The starting design is a 67-residue minibinder, and its target is a bacterial desulfoferrodoxin ferrous iron-binding domain-containing protein. All structures and binding effects described here are computed, and none is measured in a laboratory.

Target sequence: MKRRGFLQTGLVAAGAALALPVRTFGADCADMAGGLYYTVESPGRWAAKAAGHAPNVSVRSGADGAILQVVTGHEMKPFEHYIIKHVVLNDRFRFVSETMFDPTSGKAPVSEFHVGNYRGKLYVLSVCNKHDTWLKEVDLT

Starting binder sequence: FEIVLLSASRSNEEEAFRVLKESGIEKKIEELSSGSRSSFIRYKPYQFSLASSGDRIFVLYHRLPER

Predicted structure:
């Protein structure tokens, strides 16, 4: 019995954890920054890259609720070095929406997300093809 | 260890977990158990970032566009 707990061949335990809303990601998020993903506060191995990789998020009110504008101040060199996408996750770190970028378009990596009447925390990701995933927390109160 | 999948893609969780199992994650889990802060797997069409916290291995995944 202990061998099953030590080596998890089949690795299905993650499905159970994902099926249960057992804990807020916020506390685990602090432990994960600088390793799983990166933030301005915890840039990990990318200490000098935060300004060019962390997403900048502004919030405005629209007719149908809140709108997030997300900007990553990063070059878009087609397939060599660019921002692949922006992603919004909810407060349980579950996928909400994404915007994929075409690095050949000549456009900067700017996106908008219509989040309606959502209140509470959202996690915004900016994903670089070379320098991993960057996260900014947004609190819609 | 308990594996926690965190999605950064519109992809199917079942597919992502199947690919993760095929990717040889066991070696990367050993790296984390021996003190590495994080580990990384690129196994088309997915990218996985792995880190441990307590008794859990967190896996952030996203499906990359094909090139």
């Amino acid at each position: 019995m202990k061998r099953r707990g030590f080596l998890q061949t089949g690795l299905v335990a993650a499905g159970a954890a994902l099926a249960l809303p057992v804990r807020t990601f916020g506390a685990d998020c602090a432990d994960m920054a600088g390793g799983l993903y990166y933030t301005v506060e915890s840039p990990g191995r990318w200490a000098a890259k935060a300004a060019g990789h962390a997403p900048n998020v502004s919030v405005r009110s629209g007719a149908d609720g809140a709108i997030l504008q997300v900007v990553t101040g990063h070059e878009m060199k087609p397939f060599e070095h660019y921002i692949i996408k922006h992603v919004v996750l909810n407060d349980r770190f579950r996928f909400v929406s994404e915007t994929m970028f075409d690095p050949t378009s000549g456009k900067a990596p700017v996106s908008e997300f219509h989040v309606g009447n959502y209140r509470g925390k959202l996690y915004v990701l900016s994903v670089c093809n070379k320098h991993d995933t960057w996260l900014k927390e947004v609190d819609l109160t | 260890f308990e594996i926690v999948l965190l999605s950064a893609s519109r992809s199917n969780e079942e597919e992502a977990f199947r690919v993760l199992k095929e990717s040889g994650i066991e070696k990367k889990i050993e790296e984390l158990s021996s003190g590495s802060r994080s580990s990384f797997i690129r196994y088309k069409p997915y990218q996985f970032s792995l880190a441990s916290s307590g008794d859990r291995i967190f896996v952030l995944y996203h499906r990359l566009p094909e090139r």

The binder lays its strands against the target, with L6 on target F25 and F93, and S49, A51, F58 and L60 around target M32 and L36. In a binder loop, S9 and the backbone of A8 hydrogen-bond to target K85, while R10 rests on target F95. The binder's first helix meets target L11, V12 and L18. Each trial changes the baseline, the best binder so far.

Q: What happens with L to V at position 5, a first-strand residue resting against target L18?

A: Predicted binding is essentially unchanged. The shorter valine has no lasting partner, and binder F17 leaves target L11, so these contacts seem dispensable. The baseline stays.

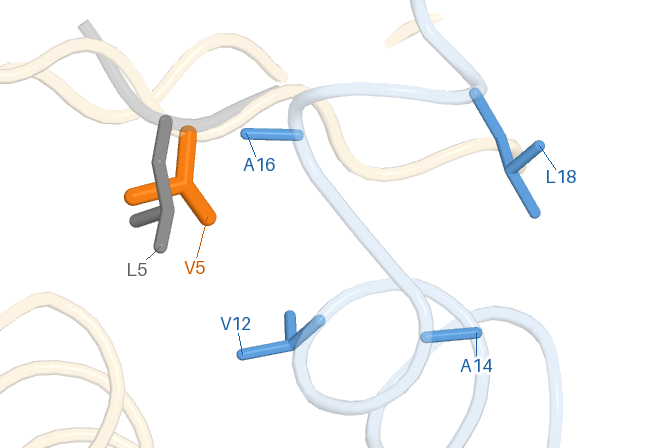
L to V at position 5 near target V12, A14, A16 and L18, with the old side chain gray, the new one orange and target residues blue. Only one of the repeated predictions is pictured each time, with dashes for its possible hydrogen bonds; the text follows the consensus of the predictions, so the two can differ.

Q: How about F to Y at position 17 with L to M at position 64? Helix residue F17 lies on target L11 and V12, and loop residue L64 grazes target I84.

A: The pair scores level with the baseline and is set aside. M64 still grazes I84, while Y17 makes no persistent contact, suggesting that this helix position contributes little.

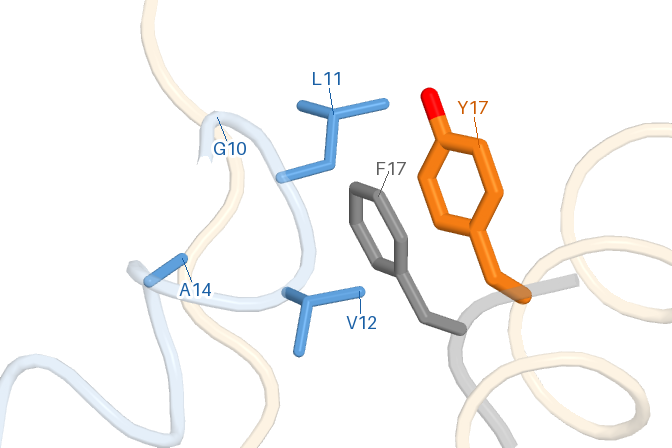
F to Y at position 17 near target L11, V12 and A14.

Q: What follows from R to K at position 37 and F to L at position 58? Loop residue R37 hydrogen-bonds to the backbone of target A33 and G34, and strand residue F58 covers target D28 and M32.

A: Computed binding holds steady, and neither change is kept. The binder resettles with K37 against target G34 and G35, without those hydrogen bonds, and L58 still on M32. Similar chemistry may suffice at both positions.

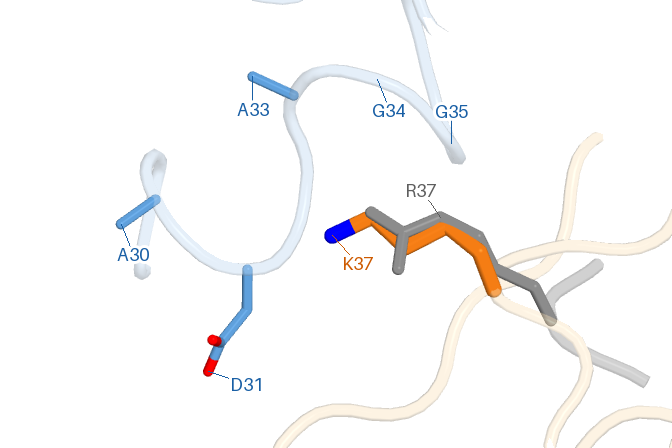
R to K at position 37 near target A33, G34 and G35.

Q: What does E to M at position 2 do, where the first strand brushes target Q8?

A: It leaves predicted binding about the same, and the baseline stands. Methionine only skims target A13, probably burying too little surface to matter.

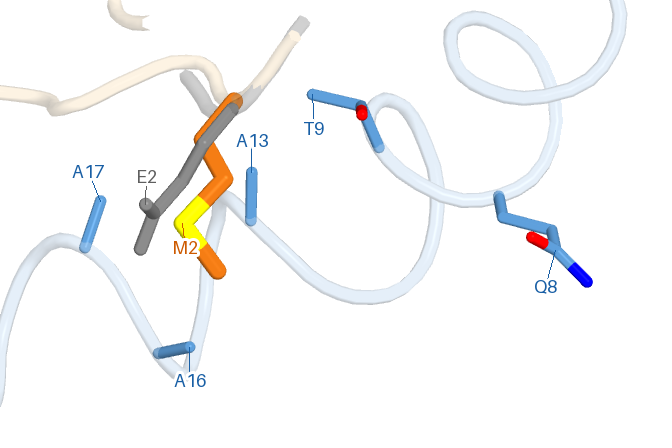
E to M at position 2 near target Q8, T9 and A13.

Q: And S to E at position 7, a strand residue in faint contact with target L89, F93 and F95?

A: The variant scores much like the baseline and is not adopted. Glutamate leans on F95, but the binder moves, losing the S9 bond to target K85 and the F17 contacts. Gains and losses may cancel.

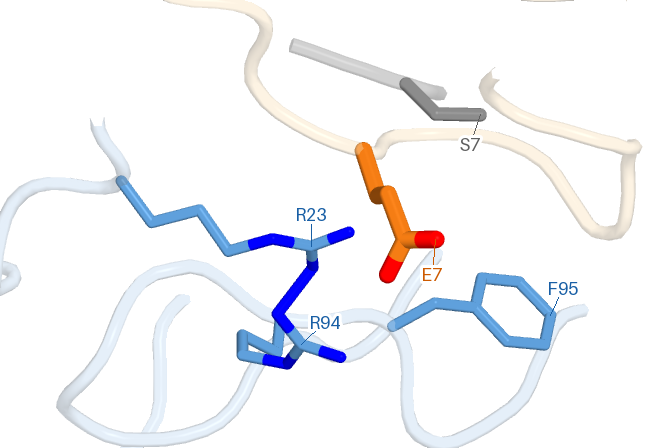
S to E at position 7 near target R23, R94 and F95.

Q: What comes of I to Y at position 3 and H to N at position 62? Both are in strands, I3 just reaching target L11 and A14, and H62 lying against target K85.

A: Predicted binding hardly moves, so the baseline remains. Y3 finds no regular partner, while the amide of N62 hydrogen-bonds to K85. The repositioned binder also bonds R42 to the backbone of target N129, but loses contacts at F17 and R37, perhaps an even trade.

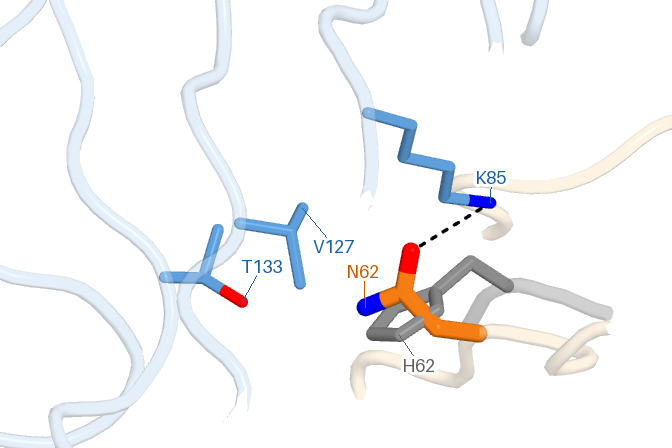
H to N at position 62 near target K85, V127 and T133.

Q: How does the loop respond to A to G at position 8 and R to S at position 10? The A8 backbone bonds to target K85, and R10 rests on target F95.

A: Computed binding is about the same, and the pair is dropped. Both contacts survive, which makes sense for a backbone bond needing no side chain. The binder adjusts, adding hydrogen bonds from Q47 to the backbone of target C128 and from S49 to target D132.

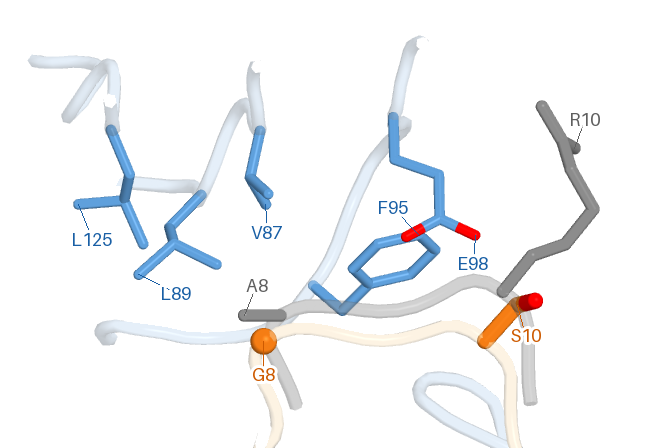
A to G at position 8 and R to S at position 10 near target V87, L89, F95 and E98.

Q: What about A to Y at position 8 with R to P at position 63? A8 makes the backbone bond to target K85, which strand residue R63 touches lightly.

A: This variant is predicted to bind far more weakly and is discarded. It cannot be placed reliably on the target. Tyrosine may crowd the site, or proline, lacking a backbone NH, may disrupt the strand.

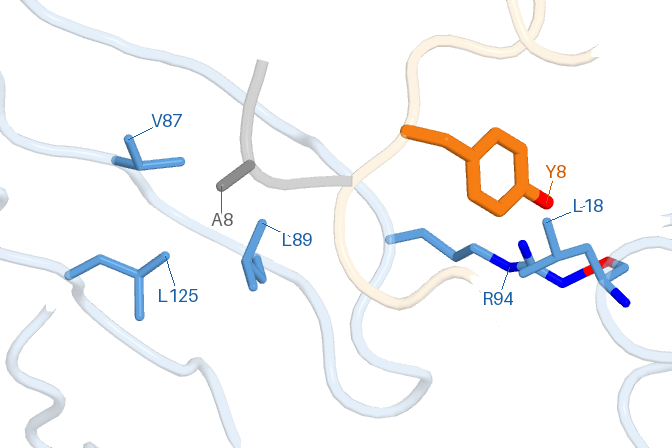
A to Y at position 8, overlaid on the baseline's pose, near target V87, L89 and L125.

Q: What is the effect of F to S at position 1 and V to W at position 59? Terminal F1 brushes target Q8, and strand residue V59 has no consistent target partner.

A: Computed binding goes down, and the baseline stays. No dependable binding arrangement emerges. The old contacts do not explain this, though a bulky tryptophan might disturb the binder's own fold.

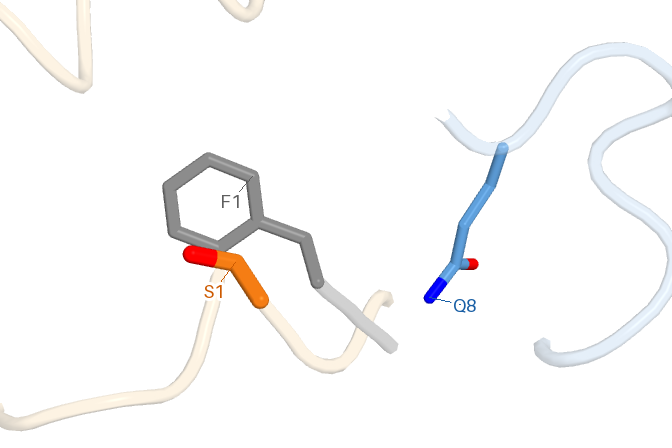
F to S at position 1, overlaid on the baseline's pose, near target Q8.

Q: What happens with F to R at position 40, in the second strand at the edge of target D132?

A: Predicted binding is improved, and this becomes the baseline. Arginine lies against D132 and forms a salt bridge, which phenylalanine cannot do. That pairing likely outweighs the nearby positive charge of target R45 and the contacts lost at binder F17, R37 and P65 as the binder resettles.

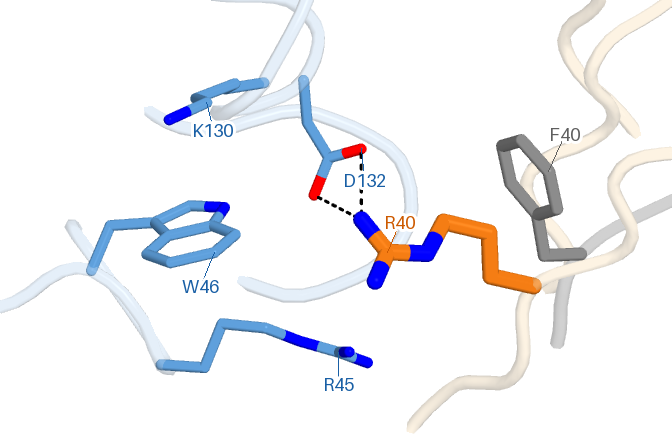
F to R at position 40 near target R45, W46, K130 and D132.

Q: How do R to K at position 10 and A to H at position 51 fare? R10 sits on target F95, and strand residue A51 on target M32 and L36.

A: They score on a par with the baseline and are not retained. K10 keeps the F95 contact. With the binder repositioned, H51 meets target G35 and L36 and bonds to the backbone of target D31, so there seems to be room here but little to gain.

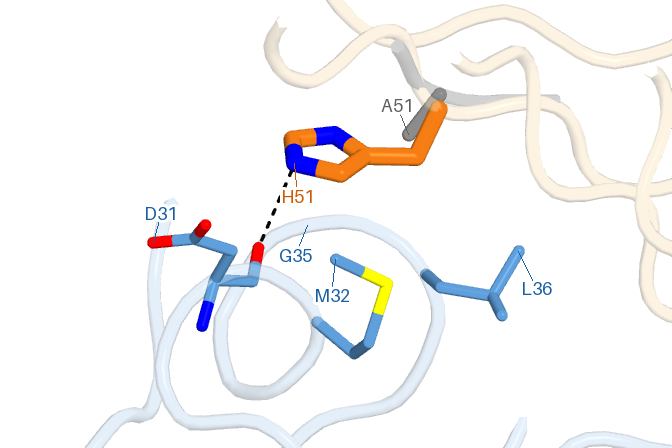
A to H at position 51 near target D31, M32, G35 and L36, with the old binder overlaid on the new pose.

Q: What does S to E at position 11 do, at a loop site without a regular target contact?

A: It is predicted to diminish binding, so serine stays. The binder sits differently, yet glutamate also finds no partner, and the contacts offer no explanation.

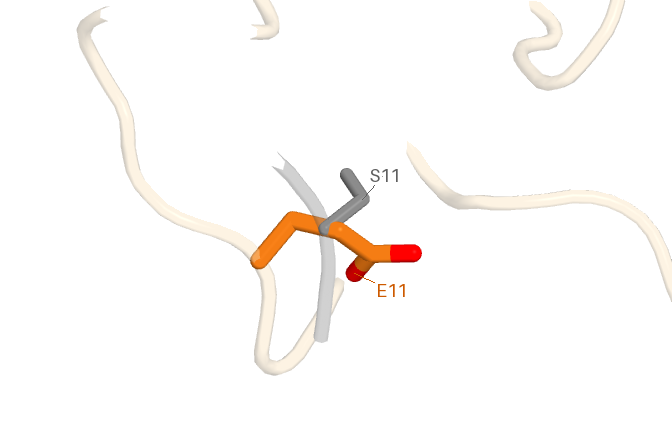
S to E at position 11, with no target residue close enough to be drawn.

Q: And E to K at position 2 with A to V at position 8? In this baseline, E2 forms a salt bridge with target R4, and A8 keeps its backbone bond to target K85.

A: The pair scores below the baseline and is left behind. Reversing the charge removes the salt bridge, while V8 keeps the backbone bond and reaches target L89 and L125. Either the positive charge or a cramped valine could be responsible.

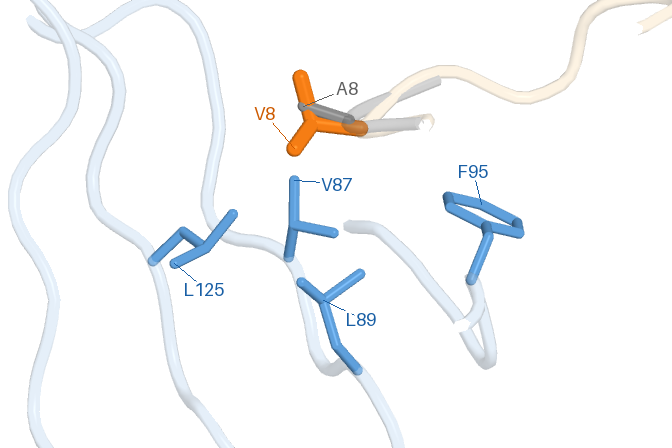
A to V at position 8 near target V87, L89 and L125, with the old binder overlaid on the new pose.

Q: What follows from Q to H at position 47 and S to K at position 52, both in the third strand? Q47 hydrogen-bonds to target D132, and S52 grazes target M32.

A: Together they are predicted to boost binding, and both enter the baseline. H47 only skims D132, and K52 skims target D31. The gain may come from the binder's new seating, which bonds S49 to the backbone of target G35 and L36, and S53 to target D28. Neither change can be credited alone.

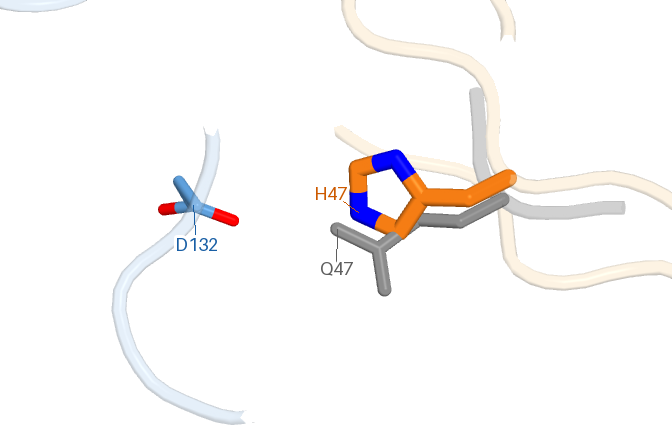
Q to H at position 47 near target D132.

Q: What about R to S at position 10 by itself, replacing the arginine on target F95?

A: Computed binding goes down sharply, and arginine stays. S10 still touches F95 and bonds to target E98, but the binder moves and loses hydrogen bonds at S9 and S49. This change was tolerated alongside G8 in an earlier baseline, so its cost appears to depend on the surrounding residues.

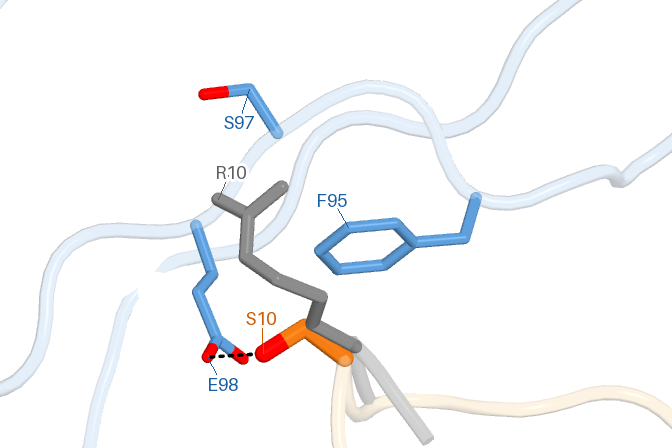
R to S at position 10 near target F95, S97 and E98.

Q: How does H to F at position 47 fare, where histidine lightly touches target D132?

A: The variant is predicted to bind more weakly and is not kept. Phenylalanine stays near D132, while binder S49 loses its bond to target G35. A nonpolar ring probably suits the neighboring carboxylate less well than histidine or glutamine.

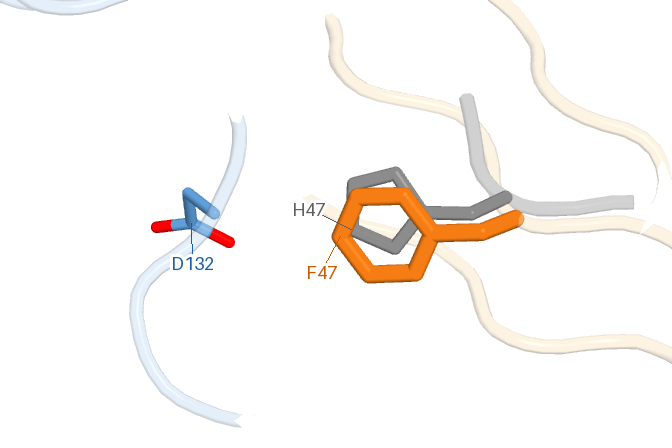
H to F at position 47 near target D132.

Q: What happens with S to G at position 9, the loop residue that hydrogen-bonds to target K85?

A: This design is predicted to bind more tightly and becomes the baseline. Glycine only brushes target K85, V87, F95 and E98, and binder S49 loses its bonds to the target backbone. However, H47 now bonds to target D132, and L60 reaches target F93. A more flexible loop may let the strands settle better.

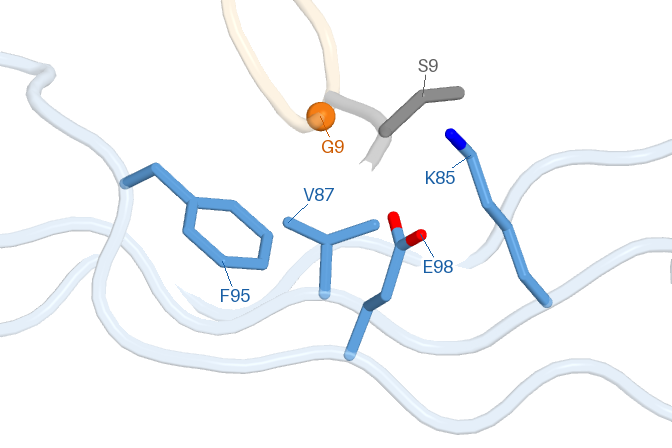
S to G at position 9 near target K85, V87, F95 and E98.

Q: What comes of R to M at position 37 and S to F at position 49? R37 now just grazes target D31, A33 and G34, and strand residue S49 lies on target L36.

A: Predicted binding is greatly reduced, and the baseline stands. M37 has no lasting partner, while F49 spans L36 and target D132. The binder moves, gaining a salt bridge from E13 to target R94 but losing the bonds from S38 to target R45 and H47 to D132. The large ring may disturb this polar patch, though the lost arginine could also matter.

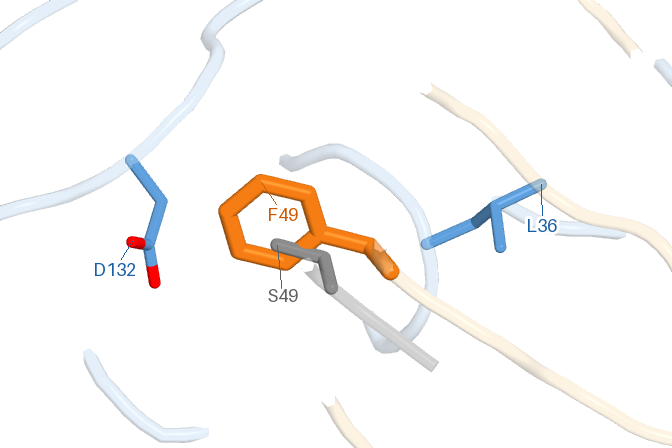
S to F at position 49 near target L36 and D132.

The best design overall carries S to G at position 9, F to R at position 40, Q to H at position 47 and S to K at position 52. It scores far above the start, and its interface is predicted with confidence.

Final binder sequence: FEIVLLSAGRSNEEEAFRVLKESGIEKKIEELSSGSRSSRIRYKPYHFSLAKSGDRIFVLYHRLPER

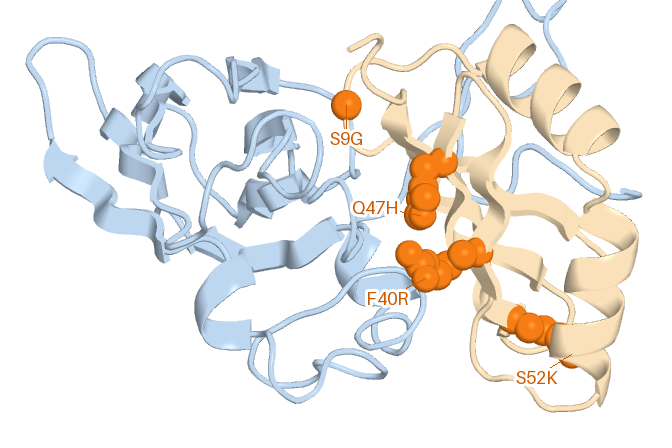
The whole final complex, with the target pale blue, the binder pale orange and side chains that differ from the start as orange spheres.

The predictions favor a binder that pairs polar groups with the patch around target D132: arginine at position 40 for a salt bridge and histidine at 47 for a hydrogen bond. Nearby, binder S38 bonds to target R45, and R42 to the backbone of target N129. Hydrophobic binder residues L6, A51, F58 and L60, joined by the small S49, cover the patch formed by target M32, L36 and F93.

In the loop facing target K85 and F95, the predictions favor a small residue at position 8, whose backbone bonds to K85, glycine at 9 and a long, positive side chain at 10. They disfavor serine alone at 10, glutamate at 11 and phenylalanine at 47. Larger residues at 8, 49 and 59, proline at 63, lysine at 2, methionine at 37 and serine at 1 also call for caution, although each lowers computed binding only as tested in a pair.